Variants of a nanobody against a DUF4399 domain-containing protein

The nanobody covered a surface of the DUF4399 domain-containing protein made mostly of loops, with short stretches of strand, where histidines and acidic residues lay among methionines and phenylalanines. All structures and effects on binding described here were computed from a model's assessment of the interface, and none was measured.

Target sequence: MLKATILTASLSAFALPAFADNHDHGDQMAMRTPAPEGAEVYLISPADGATVSNPMTFRFGARGIGIAPAGIDASDTGHHHLLINVDPEEVDFSQSLPSDDRHRHFGGGQTEATLELPAGTHTFMLVMGDHFHIPHDPPIMSQPITVTVE

Starting nanobody: EVQLVESGGGLVQPGGSLTLSCAASGFTFSRKYMAWYRQAPGKKRELVAGITKSGRTRYMDSVKGRFTISRDNAKNSVYLQMNSLRAEDTAVYYCATDQPIPPNPPDSERQILWGQGTLVTVSS

Here is the predicted structure of the unmutated complex.
Amino acid sequence: MLKATILTASLSAFALPAFADNHDHGDQMAMRTPAPEGAEVYLISPADGATVSNPMTFRFGARGIGIAPAGIDASDTGHHHLLINVDPEEVDFSQSLPSDDRHRHFGGGQTEATLELPAGTHTFMLVMGDHFHIPHDPPIMSQPITVTVE
Amino acid sequence: EVQLVESGGGLVQPGGSLTLSCAASGFTFSRKYMAWYRQAPGKKRELVAGITKSGRTRYMDSVKGRFTISRDNAKNSVYLQMNSLRAEDTAVYYCATDQPIPPNPPDSERQILWGQGTLVTVSS
Repeated sequence: MLKATILTASLSAFALPAFADNHDHGDQMAMRTPAPEGAEVYLISPADGATVSNPMTFRFGARGIGIAPAGIDASDTGHHHLLINVDPEEVDFSQSLPSDDRHRHFGGGQTEATLELPAGTHTFMLVMGDHFHIPHDPPIMSQPITVTVE
Repeated sequence: EVQLVESGGGLVQPGGSLTLSCAASGFTFSRKYMAWYRQAPGKKRELVAGITKSGRTRYMDSVKGRFTISRDNAKNSVYLQMNSLRAEDTAVYYCATDQPIPPNPPDSERQILWGQGTLVTVSS
């Protein structure tokens, strides 16, 4: 390529692979979106170990990555997913995250949510999802927290 | 009333081809990403292919090179061309996009909206 100008020393895949031919600008994205270097997500609130009452408000943070609604195809972006009582080892990072009571999508780019949950102890974790709700590679995940709902 | 209606499923032999279609109504189709998911018996529903509003596509690895997603904004439709079908492609296929959930639309959490599904069976 252009880099090959300097690297042509050993590399010669020029002439064009017979199959690179069919590409005008309809780029096919990789299965998983690369995580920006240093990207992180975290719950601003509630704090780990907090006791709260309903309705409870979550505030989501992010660093090193932009927040965009689902379906927006922009570099270095994603949106928050809140996992409720989900063991991190259960998560399939190669697939779109589920959409259900334990896997909540904030695909409008929201960074706050108010929910009502049953009384008791719950765990919460954030995962950043790309525009098709697939976790980045490597995953951008918060530490799980435990919160008691009265 | 937002609706997604899939069609084109059926029985096909391994190596065969099918084209799935999804007609969408009740929202501004050209502003939304669209996707195909599938669910085989006893398995979780999984993303198969997606297409952004700008036309960029994504495929799961096991279908890349065999399946092609496309959209026609004039017909409010999304398609999945499935070639070289294998037994493991047997599933109910669902057209999907995001929808806000009540009660607070501008700030509402979003969920994936599904159609009713169309069954694809790949069998000798």

Residues are numbered sequentially along each chain rather than by an antibody scheme. Every swap was made in the nanobody, on the best design so far, and judged against that design.

Round 1. I112L, in CDR3, was predicted to be neutral and was not kept. Isoleucine had rested against target Ser99 and His105, whereas leucine reached only Ser99. The contact with His105 from this position apparently mattered little.

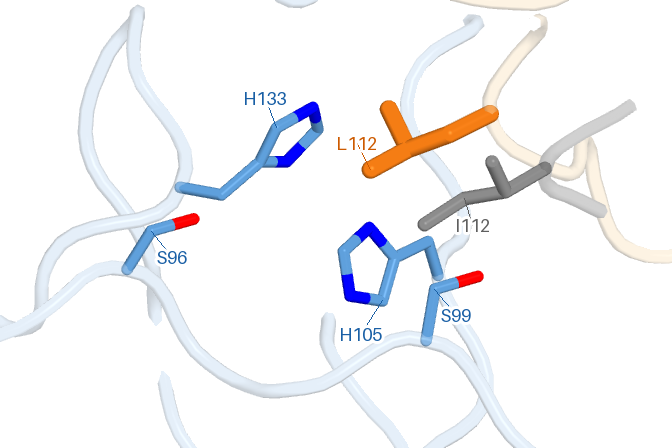
I112L beside target Ser99 and His105, with the old side chain in gray, the new one in orange and target residues in blue. In every panel, a dashed line is a polar contact in that particular model; the description keeps to bonds found in a majority of the models.

Round 2. G50Y, in CDR2, was computed to be highly unfavorable, so glycine stayed. Gly50 had only grazed target Phe132, and with tyrosine the nanobody could not be placed reliably. There was probably no room for an aromatic ring so close to the target.

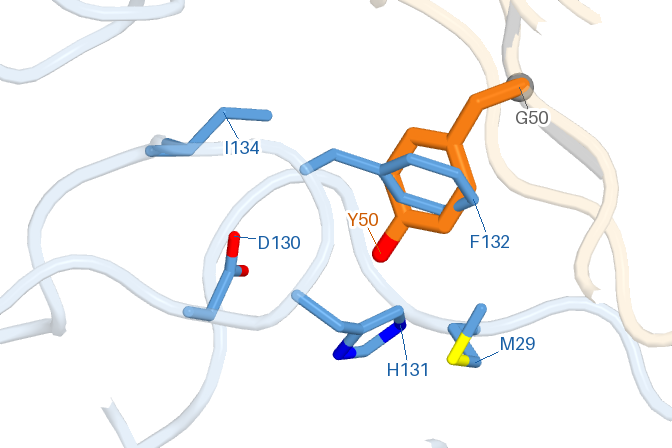
G50Y laid onto the earlier design's pose, near target His131, Phe132 and Ile134.

Round 3. Y33G, in CDR1, made predicted binding much weaker and was set aside. The tyrosine had lain against target Ala70, Gly71 and Phe132 and hydrogen bonded to His133. Glycine gave no dependable model of the complex, suggesting that this bridge between target loops helped seat the nanobody.

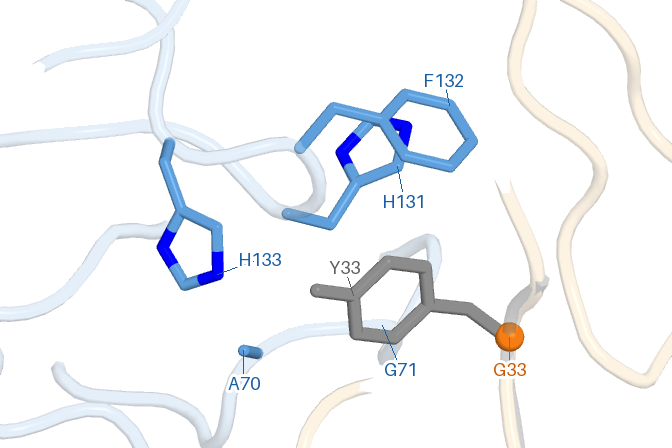
Y33G laid onto the earlier design's pose, with target Ala70, Gly71, Phe132 and His133.

Round 4. G50V was predicted to be harmful and was dropped. Valine made fuller contact with target Phe132 than glycine had, but the nanobody shifted. Its Tyr33 lost contact with target Ala70 and the hydrogen bond to His133, and its Tyr37 no longer leaned on target Ser96. Even a modest side chain seemed to act as a wedge here.

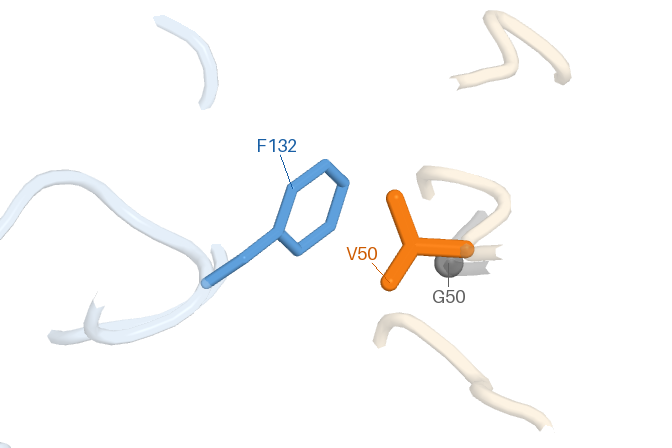
G50V next to target Phe132.

Round 5. R56W, in CDR2, was computed to be unfavorable, and arginine remained. It had touched target Met29 and formed a salt bridge with Asp73. Tryptophan lay against target Gly26, Asp27 and Asp73, while nanobody Arg58 and Lys64 gained hydrogen bonds elsewhere. A bulky, neutral ring may have suited this acidic patch less well than a flexible, positive side chain.

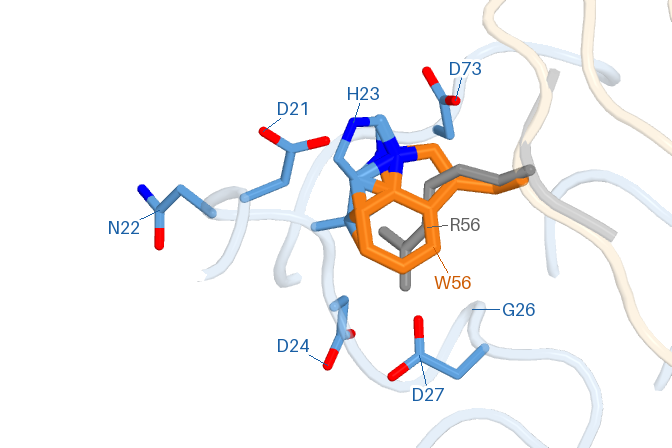
R56W with target Gly26, Asp27 and Asp73.

Round 6. R58D, also in CDR2, was predicted to be severely deleterious and was discarded. Arginine had nestled among target Met29, Ala30, Met31 and Phe132, hydrogen bonding to Thr33 and the backbone of Ala30 and Met31, and pairing with Asp130. Aspartate yielded no trustworthy placement, plausibly because it could not donate those bonds and would repel Asp130.

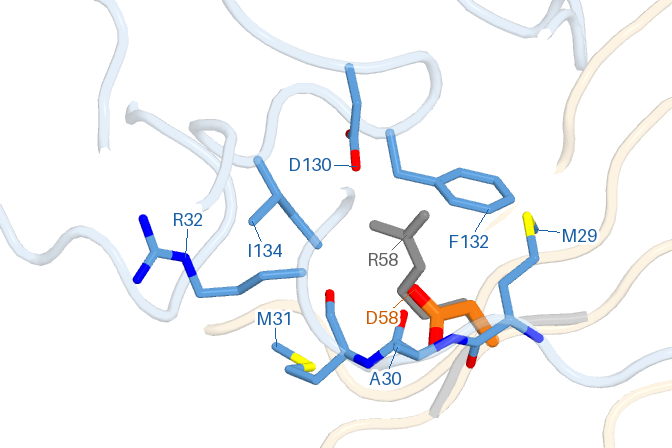
R58D laid onto the earlier design's pose, near target Met29, Met31, Asp130 and Phe132.

Round 7. R58K made predicted binding much stronger and was carried forward. Lysine preserved arginine's contacts, including the salt bridge to target Asp130, and also touched and hydrogen bonded to His131. Nanobody Thr52 and Lys53 gained contacts with target His131 and Ile72, respectively, although nanobody Arg56 lost its salt bridge to target Asp73. The compact ammonium group probably fitted this polar pocket better than arginine's broad guanidinium.

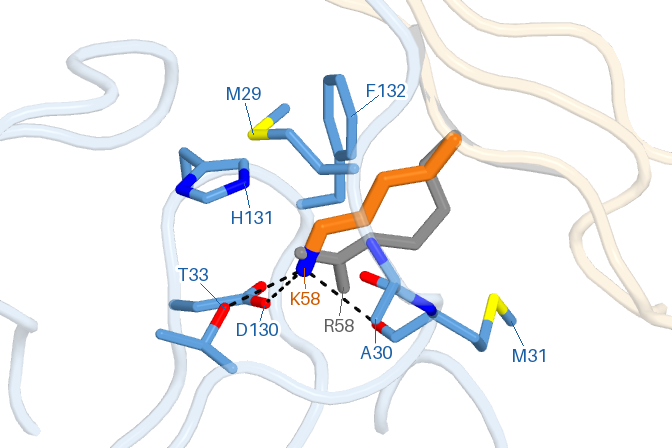
R58K, with the old nanobody laid onto the new pose, among target Met31, Thr33, Asp130 and His131.

Round 8. D98E, in CDR3, was predicted to be beneficial and joined Lys58 in the best design so far. Aspartate had hydrogen bonded to target His133. Glutamate kept that bond, added another to target His105 and touched Ala70. Its extra methylene likely let the carboxylate span the histidines, outweighing losses elsewhere that included the recent contacts of nanobody Thr52 and Lys53.

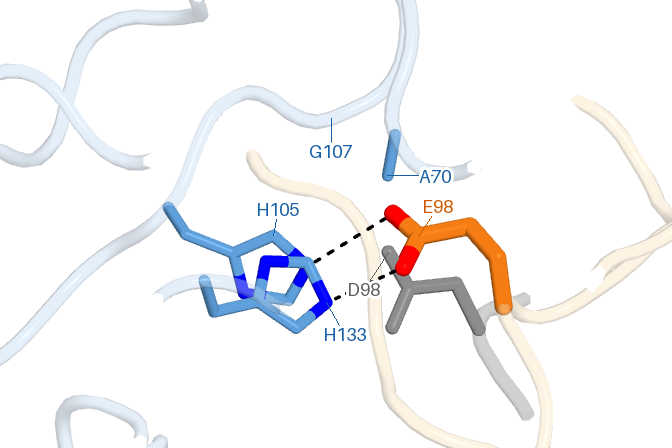
D98E with target Ala70, His105 and His133.

Round 9. I51F, in CDR2, was predicted to be harmless but was not adopted. Both side chains merely brushed target Phe132. Other contacts were reshuffled, with framework Leu47 trading target Ser96 and Ile134 for Met31 and Phe132, to no evident net effect.

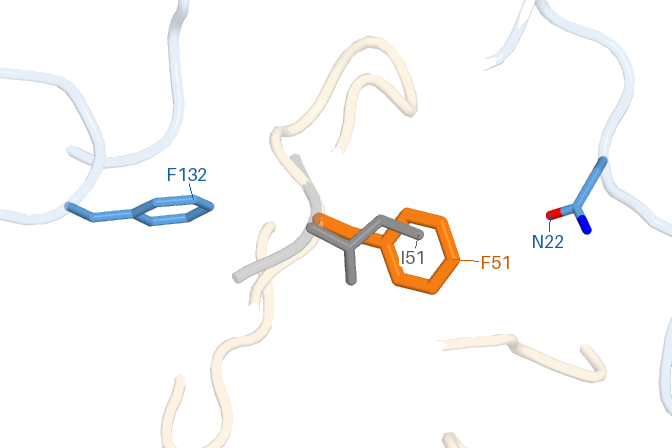
I51F with target Asn22 and Phe132.

Round 10. With K58V, predicted binding was weaker, so lysine stayed. Valine still touched target Met29 and Phe132 but offered none of lysine's hydrogen bonds or its salt bridge. The nanobody moved, and its Thr57 lost backbone pairing with target Asp27 and Met29. Nonpolar contact alone seemed unable to hold this region in register.

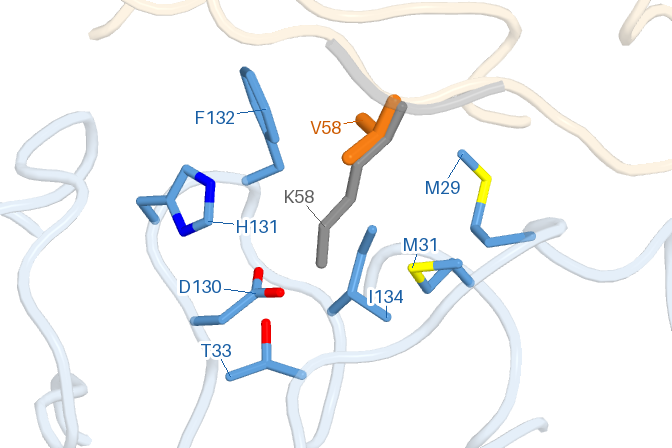
K58V among target Met29, Thr33, Asp130 and Phe132.

Round 11. Y33R was predicted to be very harmful and was not retained. Tyrosine had contacted target Ala70, Gly71, Phe132 and His133, whereas arginine left the binding mode uncertain. Together with the glycine result, this suggested that the site needed the phenol ring's shape and chemistry, beyond size or hydrogen bonding alone.

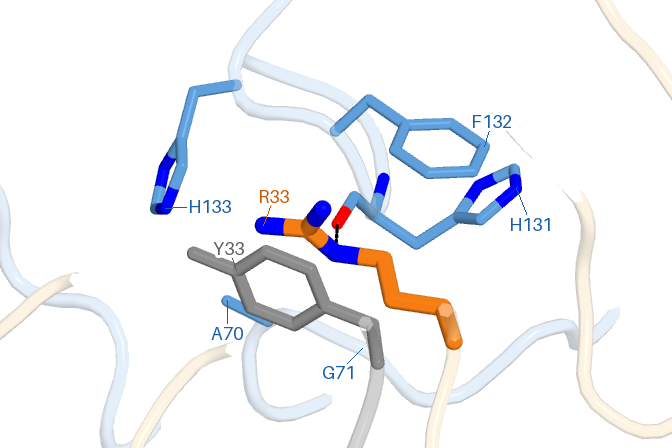
Y33R beside target Ala70, Gly71, Phe132 and His133.

Round 12. K53I, in CDR2, was computed to be favorable and was kept alongside Lys58 and Glu98. Lysine had only skimmed target Ile72. Isoleucine settled against Gly71 and Ile72, and its backbone hydrogen bonded to that of Gly71. Nanobody Thr52 regained target His131, while nanobody Glu98 lost touch with target Ala70. A hydrophobic side chain probably let CDR2 lie closer to this nonpolar stretch of loop.

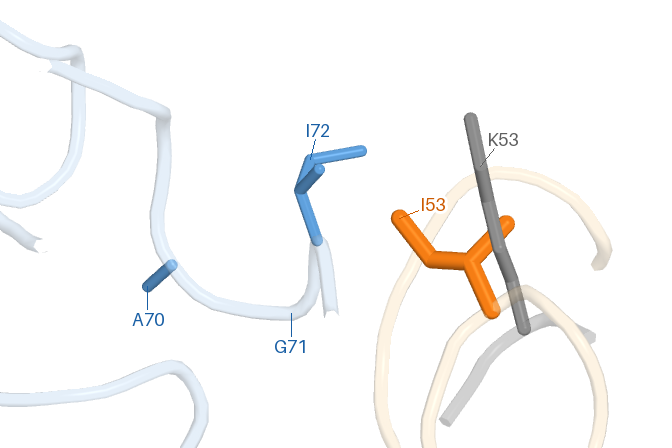
K53I with target Ala70, Gly71 and Ile72.

Round 13. I53L left predicted binding about the same, and isoleucine remained. Leucine touched target Gly71 but lacked the backbone bond and the Ile72 contact. Hydrophobic character may therefore have counted for more at this position than either interaction.

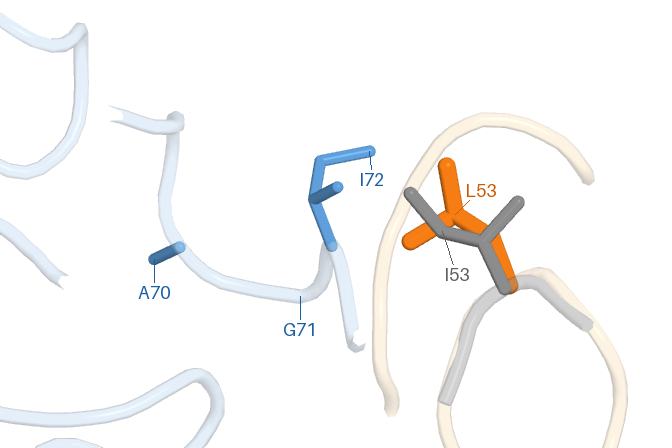
I53L with target Ala70, Gly71 and Ile72.

Round 14. E98K was computed to be strongly unfavorable and was dropped. Glutamate had hydrogen bonded to target His105 and His133, but with lysine no reliable complex emerged. These histidines presumably favored an acidic acceptor over a positively charged donor.

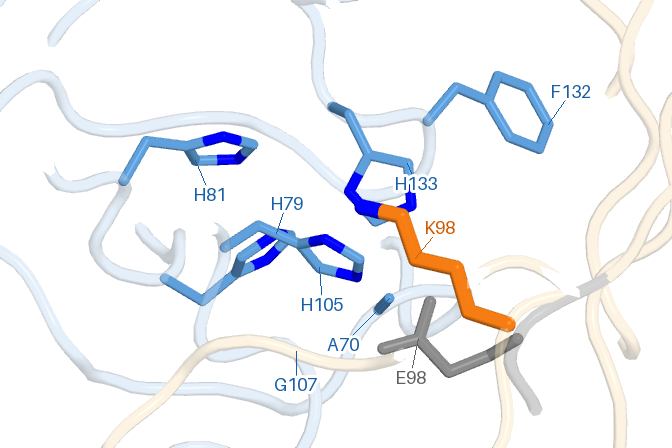
E98K laid onto the earlier design's pose, near target His79, His81, His105 and His133.

Round 15. K58D was predicted to be highly deleterious and was set aside. Of lysine's partners, aspartate retained only target Phe132. The nanobody slid, parting its Ile53 from target Gly71 and its Arg56 from target Met29, and breaking the backbone bond between its Thr57 and target Asp27. Repulsion from target Asp130 could explain why an acid fared worse than valine.

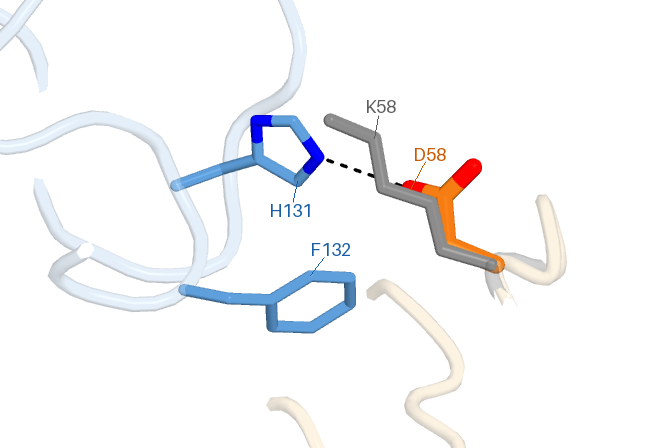
K58D, with the old nanobody laid onto the new pose, beside target His131 and Phe132.

Round 16. K58R, a return to the starting residue, made predicted binding far weaker, so lysine was retained. Arginine still paired with target Asp130 but lost the hydrogen bonds to Ala30, Thr33 and His131. Nanobody Ile53 also lost its backbone bond to target Gly71. As in round 7, the shape of the charged group appeared to matter greatly.

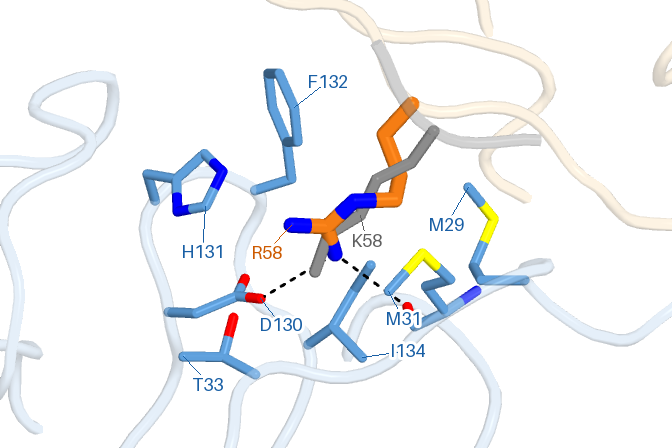
K58R among target Met31, Thr33, Asp130 and His131.

Round 17. R110S, in CDR3, was predicted to be neutral and was not carried forward. Both residues paired with target His105 backbone to backbone. Arginine had rested against target Gly107, whereas serine touched Phe106 and hydrogen bonded to Gln110 and the Gly107 backbone. The main chain may have done most of the work here.

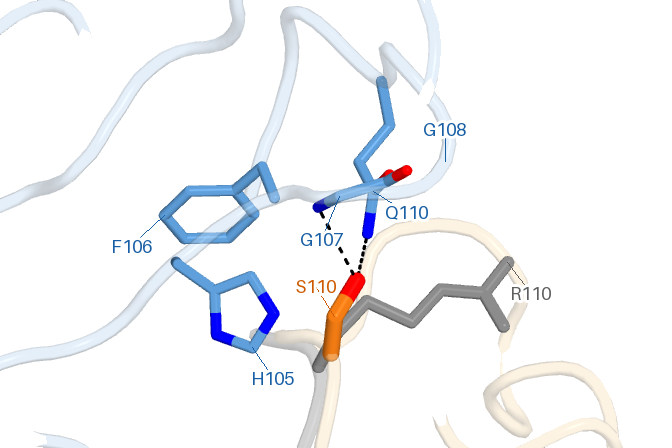
R110S with target His105, Phe106, Gly107 and Gln110.

The best design overall came from round 12 and combined K53I, R58K and D98E. Its predicted binding was much stronger than that of the start, and its interface was modelled with confidence.

Final nanobody: EVQLVESGGGLVQPGGSLTLSCAASGFTFSRKYMAWYRQAPGKKRELVAGITISGRTKYMDSVKGRFTISRDNAKNSVYLQMNSLRAEDTAVYYCATEQPIPPNPPDSERQILWGQGTLVTVSS

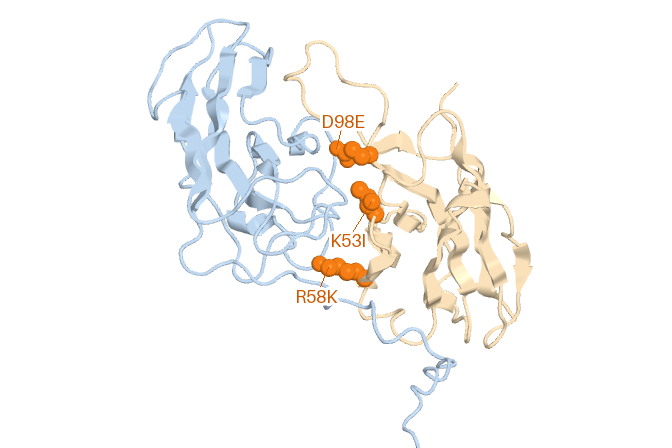
The final complex, with the target in pale blue, the nanobody in pale orange and the side chains from K53I, R58K and D98E as orange spheres.

For this target, the predictions favored above all a lysine at nanobody position 58, pairing with target Asp130 and donating hydrogen bonds to Thr33, His131 and the nearby backbone. They also favored tyrosine at 33 against target Phe132 and His133, glutamate at 98 to reach target His105 and His133, and isoleucine or leucine at 53 beside target Gly71. In the nanobody, glycine was the best residue tried at 50 and arginine was preferred to tryptophan at 56, while 51, 110 and 112 each tolerated the swap tested. The predictions argued against adding bulk at 50, replacing the ring at 33 with glycine or arginine, reversing the charge at 98, and placing aspartate, valine or even arginine at 58.